# Nanobody variants against heme-degrading monooxygenase HmoA

The target is heme-degrading monooxygenase HmoA from Actinomycetes.

Target sequence: MGGSGKARVVFLIRIPRERTDEFLRAYDRIRYQVAEGVPGHLVDQVCRSATDPEQWLITSEWSSLAHFEAWERSSDHRELVKPMRECMTEARSLRFAVHEQTSARDRTPARAGAAERSDE

Starting nanobody, numbered sequentially along the chain: QVQLVESGGGSVQAGGSLRLSCAASGSIKILEVLGWFRQAPGKEREGVAALSIGGGTTYYADSVKGRFTVSLDNAKNTVYLQMNSLKPEDTALYYCAAAWDSGGDQLDPKNYDYWGQGTQVTVSA

This is the structural model for those sequences.
Amino acid sequence: MGGSGKARVVFLIRIPRERTDEFLRAYDRIRYQVAEGVPGHLVDQVCRSATDPEQWLITSEWSSLAHFEAWERSSDHRELVKPMRECMTEARSLRFAVHEQTSARDRTPARAGAAERSDE
Amino acid sequence: QVQLVESGGGSVQAGGSLRLSCAASGSIKILEVLGWFRQAPGKEREGVAALSIGGGTTYYADSVKGRFTVSLDNAKNTVYLQMNSLKPEDTALYYCAAAWDSGGDQLDPKNYDYWGQGTQVTVSA
Repeated sequence: MGGSGKARVVFLIRIPRERTDEFLRAYDRIRYQVAEGVPGHLVDQVCRSATDPEQWLITSEWSSLAHFEAWERSSDHRELVKPMRECMTEARSLRFAVHEQTSARDRTPARAGAAERSDE
Repeated sequence: QVQLVESGGGSVQAGGSLRLSCAASGSIKILEVLGWFRQAPGKEREGVAALSIGGGTTYYADSVKGRFTVSLDNAKNTVYLQMNSLKPEDTALYYCAAAWDSGGDQLDPKNYDYWGQGTQVTVSA
């Protein structure tokens, strides 16, 4: 639904080509601990630019901005993400409140259509 | 890769002014916060002032509000601490520090990742 709920965090980063494997291994070591153990964490995506092999982004979705901010303040956060940060040469964080969200399955005319198909 | 080099320390009489500088070099585009800390003999290192790079938000310890101003020159990659109306209690070794994220209290030294060597400020009565 909308408005006052979820947050989207975008972390725009640059990683030298020779450190890419190191970065991905560092992410792999913590990804499930974060996904399963941090209150309010919903999803991570680590994305590589289609045109610039050193440009990456990490985007994440959170139950609220407050959940993300609590994670960011924690001492566990700094230690867990340190190996990933050490691979970066540039980094920028952007924080958004999710105002609207649409997915292909948000609304289903099949429920209305199923009620109409009772004559078969 | 980040190096921080402070300068501008010295001796001054109470009521005087000093401006500290901290030049940042290396992988500085990873940084989100710059801060000034101080440590007097026999005391814990304490936060003095900090600046968020992206938004320009400033933070000050209560003991220095209205007297000290932190600022950033992006073209020179240099953060400044303008210290006015200095008191003997301001005598300390002053450190520049930087952090790659803005989580937590910006005046808490545990939230900082890179540190300079320090510059001495001495304020005589």

All structures here are computed rather than measured, so every effect on binding is a prediction.

## CDR3 and the target helices

If D101M is engineered into the starting nanobody, the first template, the target is predicted to find it about as tight a partner as before. Asp101 in CDR3 forms salt bridges with the target's helical Arg78 and Arg85, but also lies near the like charge of Glu72. Methionine gives up both the attraction and the repulsion, and rests against target Glu72 and His77. These gains and losses may roughly cancel. The template keeps Asp101.

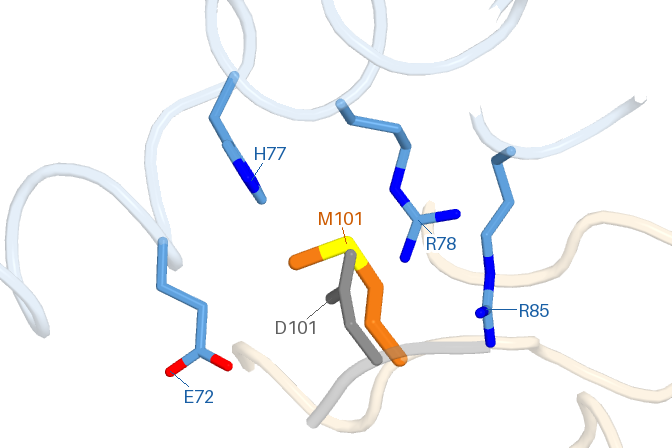
The D101M change beside target Glu72, His77, Arg78 and Arg85, with the old side chain in gray, the new one in orange and target residues in blue. Dashes in these pictures mark polar contacts in a single prediction; the discussion ignores those that don't recur across predictions.

With G104N, the modeled interface is likely about as favorable as that of the template. Gly104 in CDR3 only grazes the target's Arg73, whereas asparagine packs against it. The added contact brings no evident benefit, and the change is not retained.

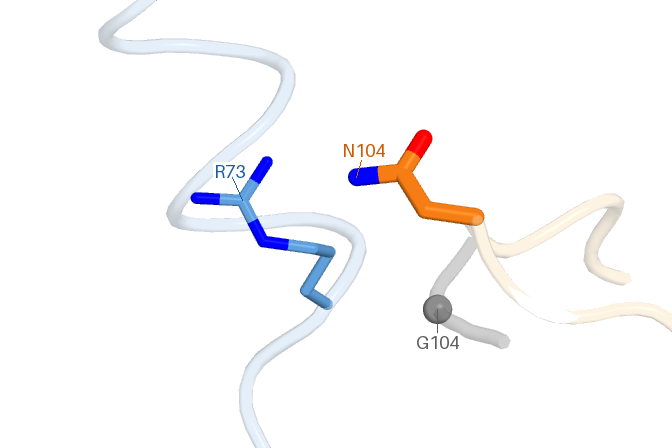
The G104N change beside target Arg73.

All told, the Y112K variant is predicted to bind the target more strongly. Tyr112 in CDR3 has only a marginal contact with target Arg78, and lysine makes no lasting contact with the target. The contacts do not explain the gain, although an indirect effect on loop shape is possible. This design becomes the template.

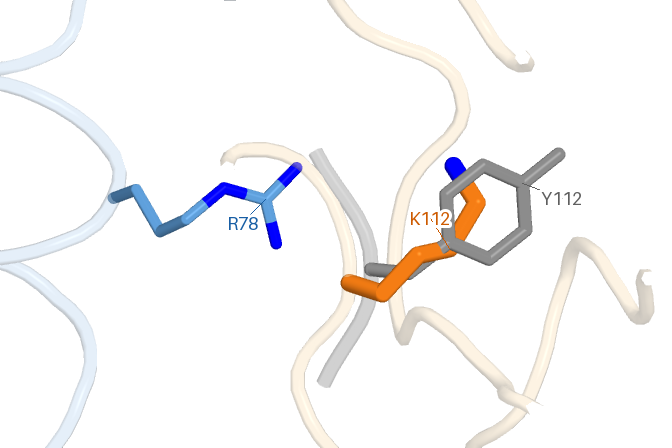
The Y112K change with target Arg78.

## CDR1 and the target strand

The binder bearing S27G is expected to engage the target less tightly than the template does. Ser27 in CDR1 lies against Thr89 in a strand of the target, and glycine scarcely reaches that residue. Removing the side chain probably costs useful packing and may also make the loop more flexible. Ser27 stays in the template.

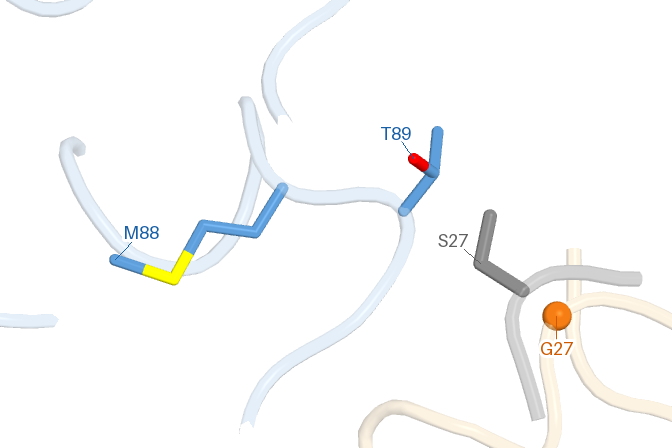
The S27G change beside target Met88 and Thr89.

In the E32N variant, predicted recognition of the target is poorer than in the template. Glu32 in CDR1 brushes target Ser93, while the shorter, neutral asparagine has no persistent partner on the target. Elsewhere, the binder's Trp100 gains packing against target Val81. These small shifts offer no clear reason for the decline, and the change is dropped.

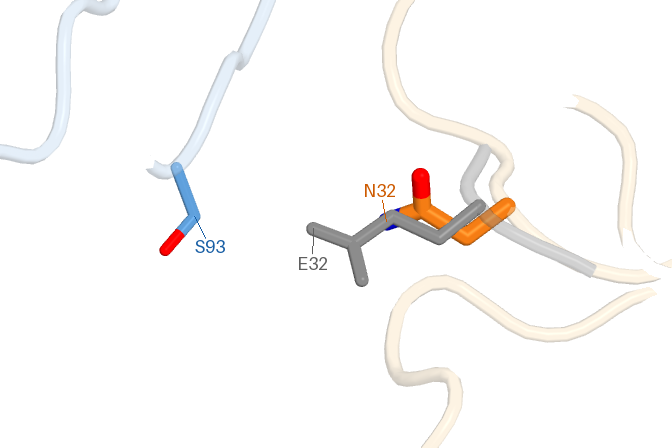
The E32N change with target Ser93.

## The loops facing Glu72 and Glu90

If G103D is introduced, the target is expected to find the nanobody a looser partner. Gly103 in CDR3 lightly touches target Glu72, Arg73 and Arg78. Aspartate packs against Glu72 and Arg73, but it also places a negative charge close to that of Glu72, with no salt bridge to compensate. Repulsion plausibly outweighs the added packing. The template is unchanged.

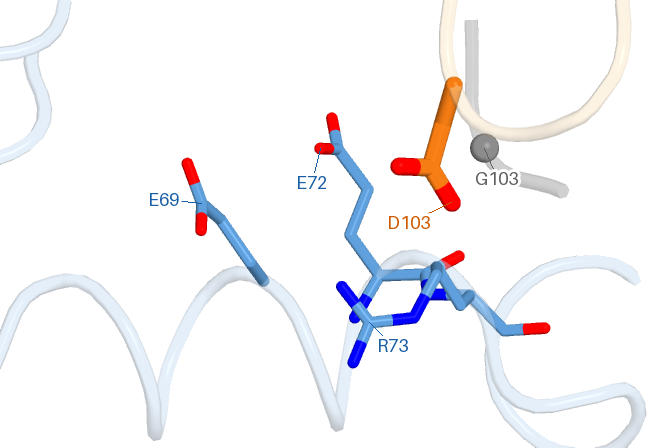
The G103D change near target Glu69, Glu72 and Arg73.

For S102G, the computed interface is likely less favorable than that of the template. Ser102 in CDR3 skims target Glu72 and Arg95, and glycine keeps only the faint contact with Glu72. The binder's Trp100 also loses its packing on target Lys82 and gains packing on Val81. This suggests that serine helps hold the loop, and with it the tryptophan, in position. Ser102 is kept.

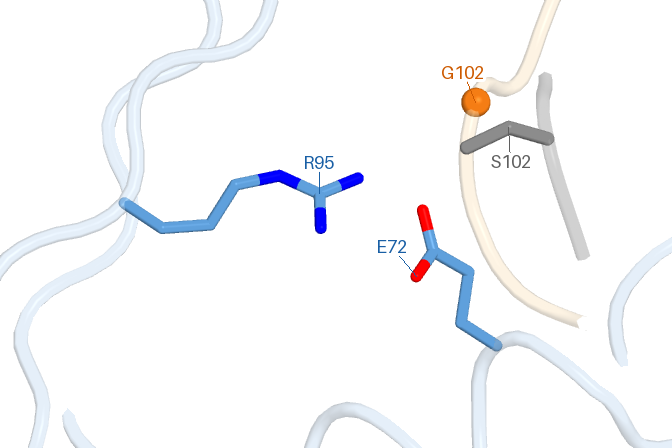
The S102G change with target Glu72 and Arg95.

Overall, the K29G variant binds the target more weakly in the prediction. Lys29 in CDR1 lies along target Glu90, and its backbone hydrogen-bonds to the backbone of target Ala91. Glycine preserves the hydrogen bond but loses the packing. The side chain therefore seems to matter in its own right, perhaps because it is long and carries a positive charge beside an acidic residue. The template retains Lys29.

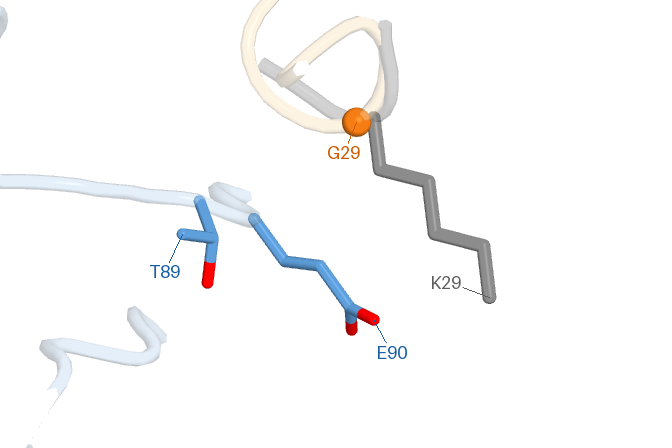
The K29G change beside target Thr89 and Glu90.

The binder bearing G103A is predicted to engage the target more tightly than the template does. Alanine turns the glancing contacts of Gly103 with target Glu72 and Arg73 into packing. Aspartate reaches the same residues, so the comparison suggests that the site benefits from a little bulk without a negative charge. Alanine may also steady the CDR3 backbone. G103A is carried into the template.

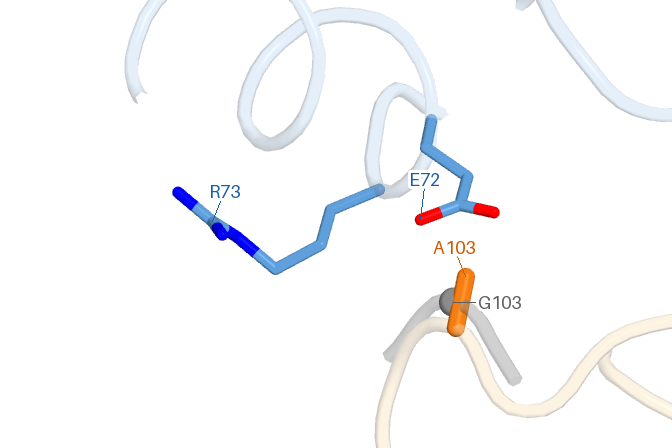
The G103A change beside target Glu72 and Arg73.

In the K29R variant, modeled recognition of the target is about equal to that of the template. Arginine keeps the packing on target Glu90 and the backbone hydrogen bond to Ala91, and adds a salt bridge with Glu90. The new bridge brings no clear gain, possibly because pairing charged groups also costs them some of their contact with water. Either long, basic side chain appears to suit the position, and lysine remains.

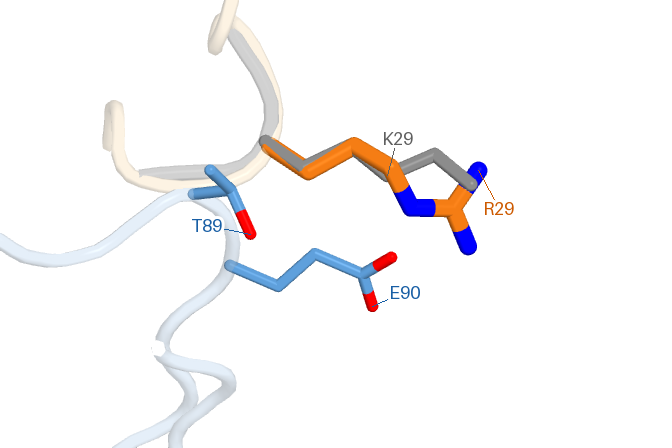
The K29R change beside target Thr89 and Glu90.

## The three CDRs across strand and helices

If G54R, A103G and N111D are engineered in together, the target is predicted to find the nanobody a looser partner. Gly54 in CDR2 has no stable contact with the target, and arginine here comes close to the like charge of target Arg92. Returning Ala103 to glycine reduces the packing on target Glu72 and Arg73 to light contact. At position 111 in CDR3, aspartate retains the backbone hydrogen bond that asparagine makes to target Arg78.

The loss of Ala103 probably contributes, given its effect when introduced alone, but the shares of the other changes cannot be separated. None is retained.

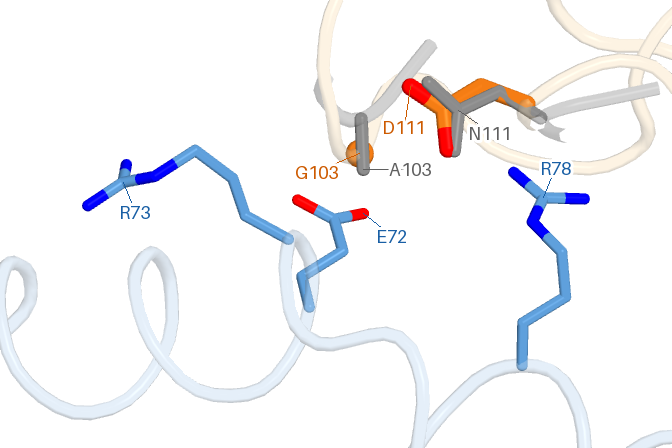
The A103G and N111D changes with target Glu72, Arg73 and Arg78.

With S27H, the modeled interface is likely more favorable than that of the template. Serine and histidine both pack against target Thr89, so the binder gains no new partner. The imidazole ring may simply cover the threonine more fully. That reading fits the predicted order at this CDR1 position, where histidine surpasses serine and serine surpasses glycine. His27 joins the template.

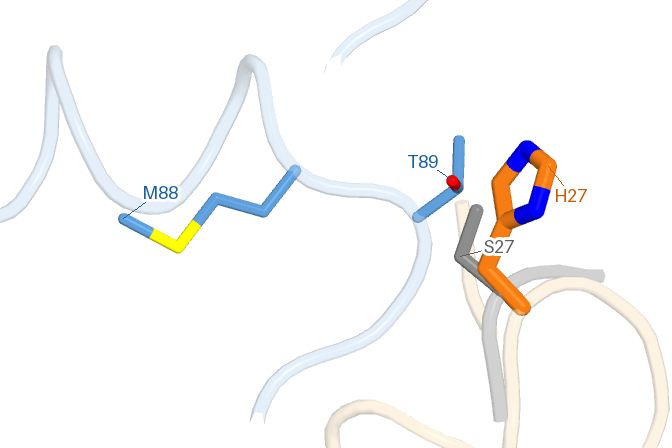
The S27H change beside target Met88 and Thr89.

On the whole, the K29Y variant is predicted to bind the target far more weakly. Like lysine, tyrosine packs on target Glu90 and keeps the backbone hydrogen bond to Ala91, so the contacts alone do not account for so large a loss. Across the variants at position 29, lysine and arginine fare alike while both neutral residues fare worse. Positive charge near Glu90 is thus a likely requirement, and a rigid aromatic ring may be an additional burden. Lys29 stays.

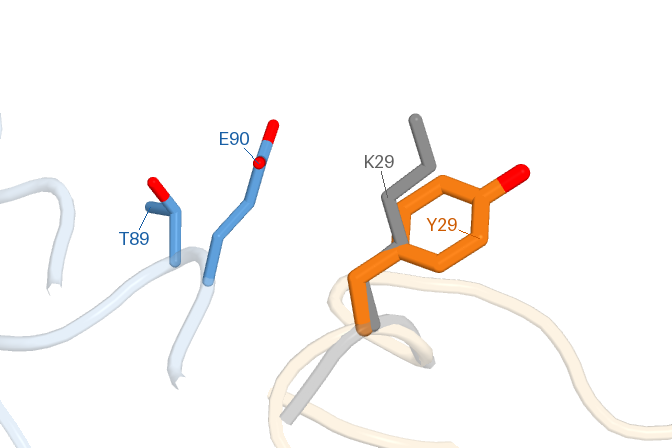
The K29Y change beside target Thr89 and Glu90.

The binder bearing G54R, G55D and N111Y is expected to engage the target more tightly than the template does. Where Gly54 has no steady partner, Arg54 now hydrogen-bonds to the backbone of target Ser93. Position 55, also in CDR2, makes no consistent target contact as either glycine or aspartate. Tyr111 keeps the backbone hydrogen bond to target Arg78, and additionally packs against Arg73 and hydrogen-bonds to its backbone.

Tyrosine suits such a site because its ring can lie along an arginine side chain while its hydroxyl reaches a backbone group. This design alone cannot assign the gain to any one change, and all three enter the template.

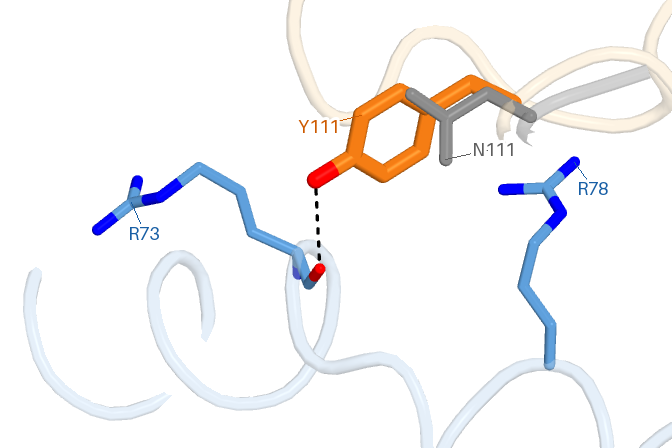
The N111Y change beside target Arg73 and Arg78.

In the variant combining D101T, A103G and G104Y, predicted recognition of the target is far poorer than in the template. Threonine at position 101 packs on target Glu72 and removes the charge clash there, but gives up the salt bridge that Asp101 makes with Arg78. Glycine at 103 replaces alanine's packing on Glu72 with faint contacts to Glu72, Arg73 and Arg95. Tyr104 presses against Glu72 and Arg73, where glycine only grazes Arg73. In CDR1, Ile30 gains a backbone hydrogen bond to target Arg85.

Losing Ala103 is again a probable cost. Losing the salt bridge need not be, since D101M is about neutral, and the bulky tyrosine may distort the loop. The causes remain unresolved, and the template is unchanged.

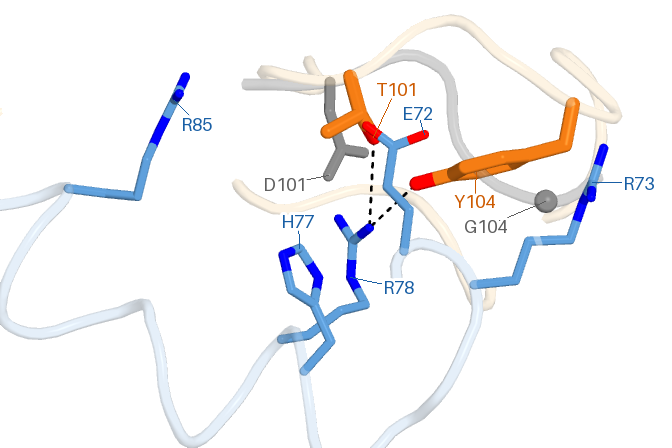
The D101T and G104Y changes with target Glu72, Arg73, His77, Arg78 and Arg85.

## The surface around Arg73 and Arg78

If R54Y, A99S and Y111D are introduced together, the target is expected to find the nanobody a looser partner. Tyrosine at 54 trades the hydrogen bond to the backbone of target Ser93 for packing on Arg92. Serine at 99, in CDR3, loses alanine's slight contact with target Arg78. Aspartate at 111 retains the backbone hydrogen bond to Arg78 but loses both the packing and the hydrogen bond at Arg73. The losses at Ser93 and Arg73 are both plausible causes, and no change is kept.

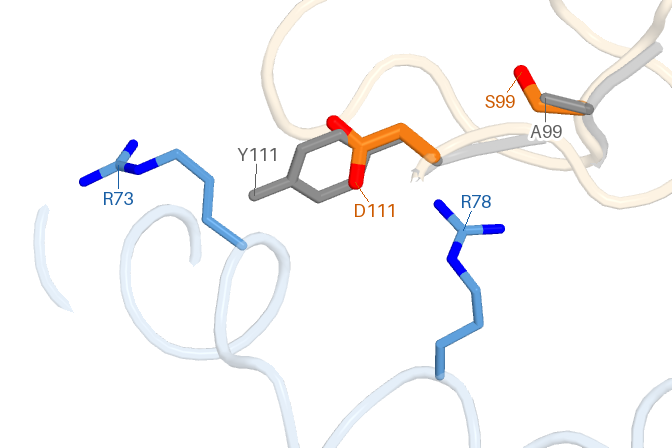
The Y111D and A99S changes with target Arg73 and Arg78.

For Y111I, the computed interface is likely less favorable than that of the template. Isoleucine preserves the backbone hydrogen bond to target Arg78, but neither packs on Arg73 nor bonds to its backbone. The binder's Arg54 gains packing on target Arg92, which evidently does not compensate. Because this change is made alone, it supports a contribution from tyrosine that a shorter hydrophobic side chain cannot supply. Tyr111 is retained.

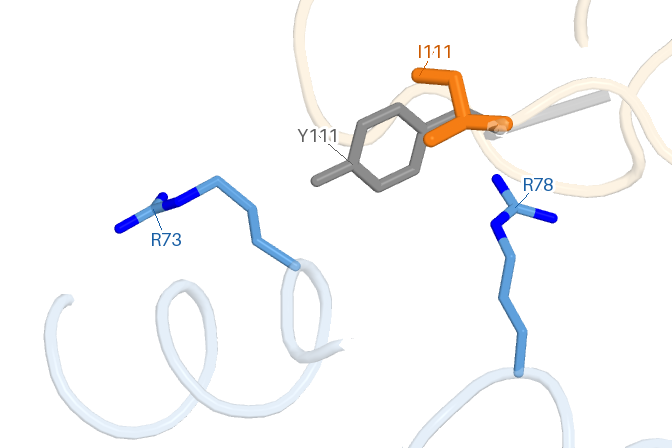
The Y111I change beside target Arg73 and Arg78.

All told, the Y111S variant is predicted to bind the target more weakly. Serine also keeps the backbone hydrogen bond to target Arg78 and loses tyrosine's contacts with Arg73, although the binder's Ala103 regains packing on that arginine. A hydroxyl on so short a side chain probably cannot span the gap. Together with the isoleucine design, this suggests that the position needs tyrosine's reach, with its ring and hydroxyl both in play. The template keeps Tyr111.

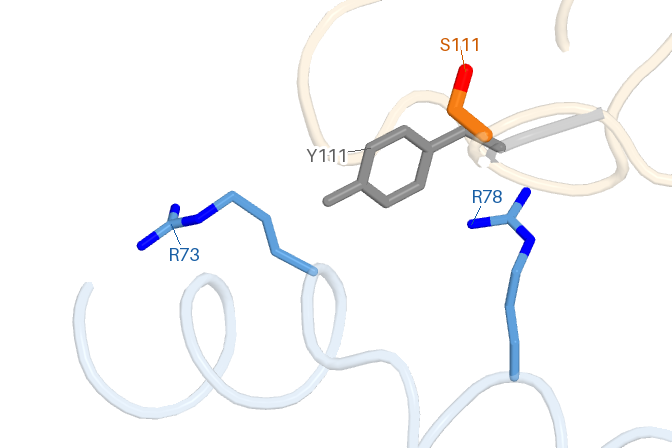
The Y111S change beside target Arg73 and Arg78.

## The interface as a whole

The best design overall is the template established by G54R, G55D and N111Y, which also carries S27H, G103A and Y112K. It is predicted to bind far better than the starting nanobody, and its interface is modeled with confidence.

Final sequence: QVQLVESGGGSVQAGGSLRLSCAASGHIKILEVLGWFRQAPGKEREGVAALSIRDGTTYYADSVKGRFTVSLDNAKNTVYLQMNSLKPEDTALYYCAAAWDSAGDQLDPKYKDYWGQGTQVTVSA

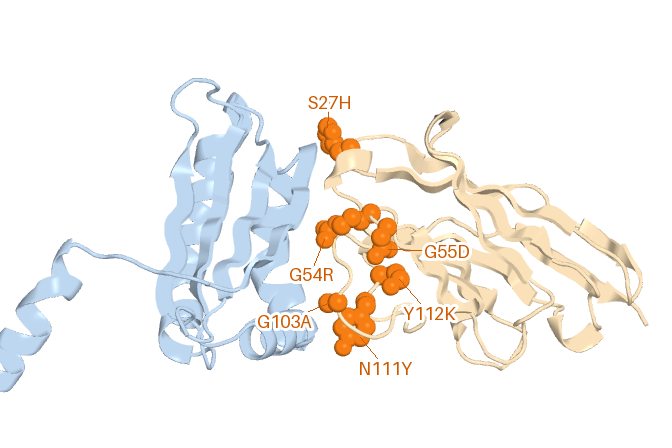
The whole final complex, with the target in pale blue, the binder in pale orange and the side chains that differ from the start as orange spheres.

Along the target's strand, the predictions favor a CDR1 that combines backbone pairing with close side-chain packing. Histidine at binder position 27 covers target Thr89, and Ile30 lies against Met88, Thr89 and Glu90. Position 29 bonds through its backbone to Ala91 and prefers lysine or arginine beside Glu90. From CDR2, Arg54 reaches the backbone of target Ser93, although its individual contribution, like that of Asp55, is not established.

On the helices, the predictions favor a small, neutral alanine at binder position 103 against target Glu72, and tyrosine at 111 against Arg73. Trp100 rests on target Lys82 and Arg85, and Asp101 and Asp113 form salt bridges with Arg78, though methionine serves about equally well at 101. Lysine is preferred to tyrosine at 112 despite making no steady contact.

The predictions disfavor glycine at binder positions 27, 29, 102 and 103, tyrosine at 29, asparagine at 32, a negative charge at 103 next to target Glu72, and side chains at 111 that fall short of Arg73. Added contacts alone are an unreliable guide, as neither the packing of Asn104 nor the salt bridge of Arg29 improves predicted binding.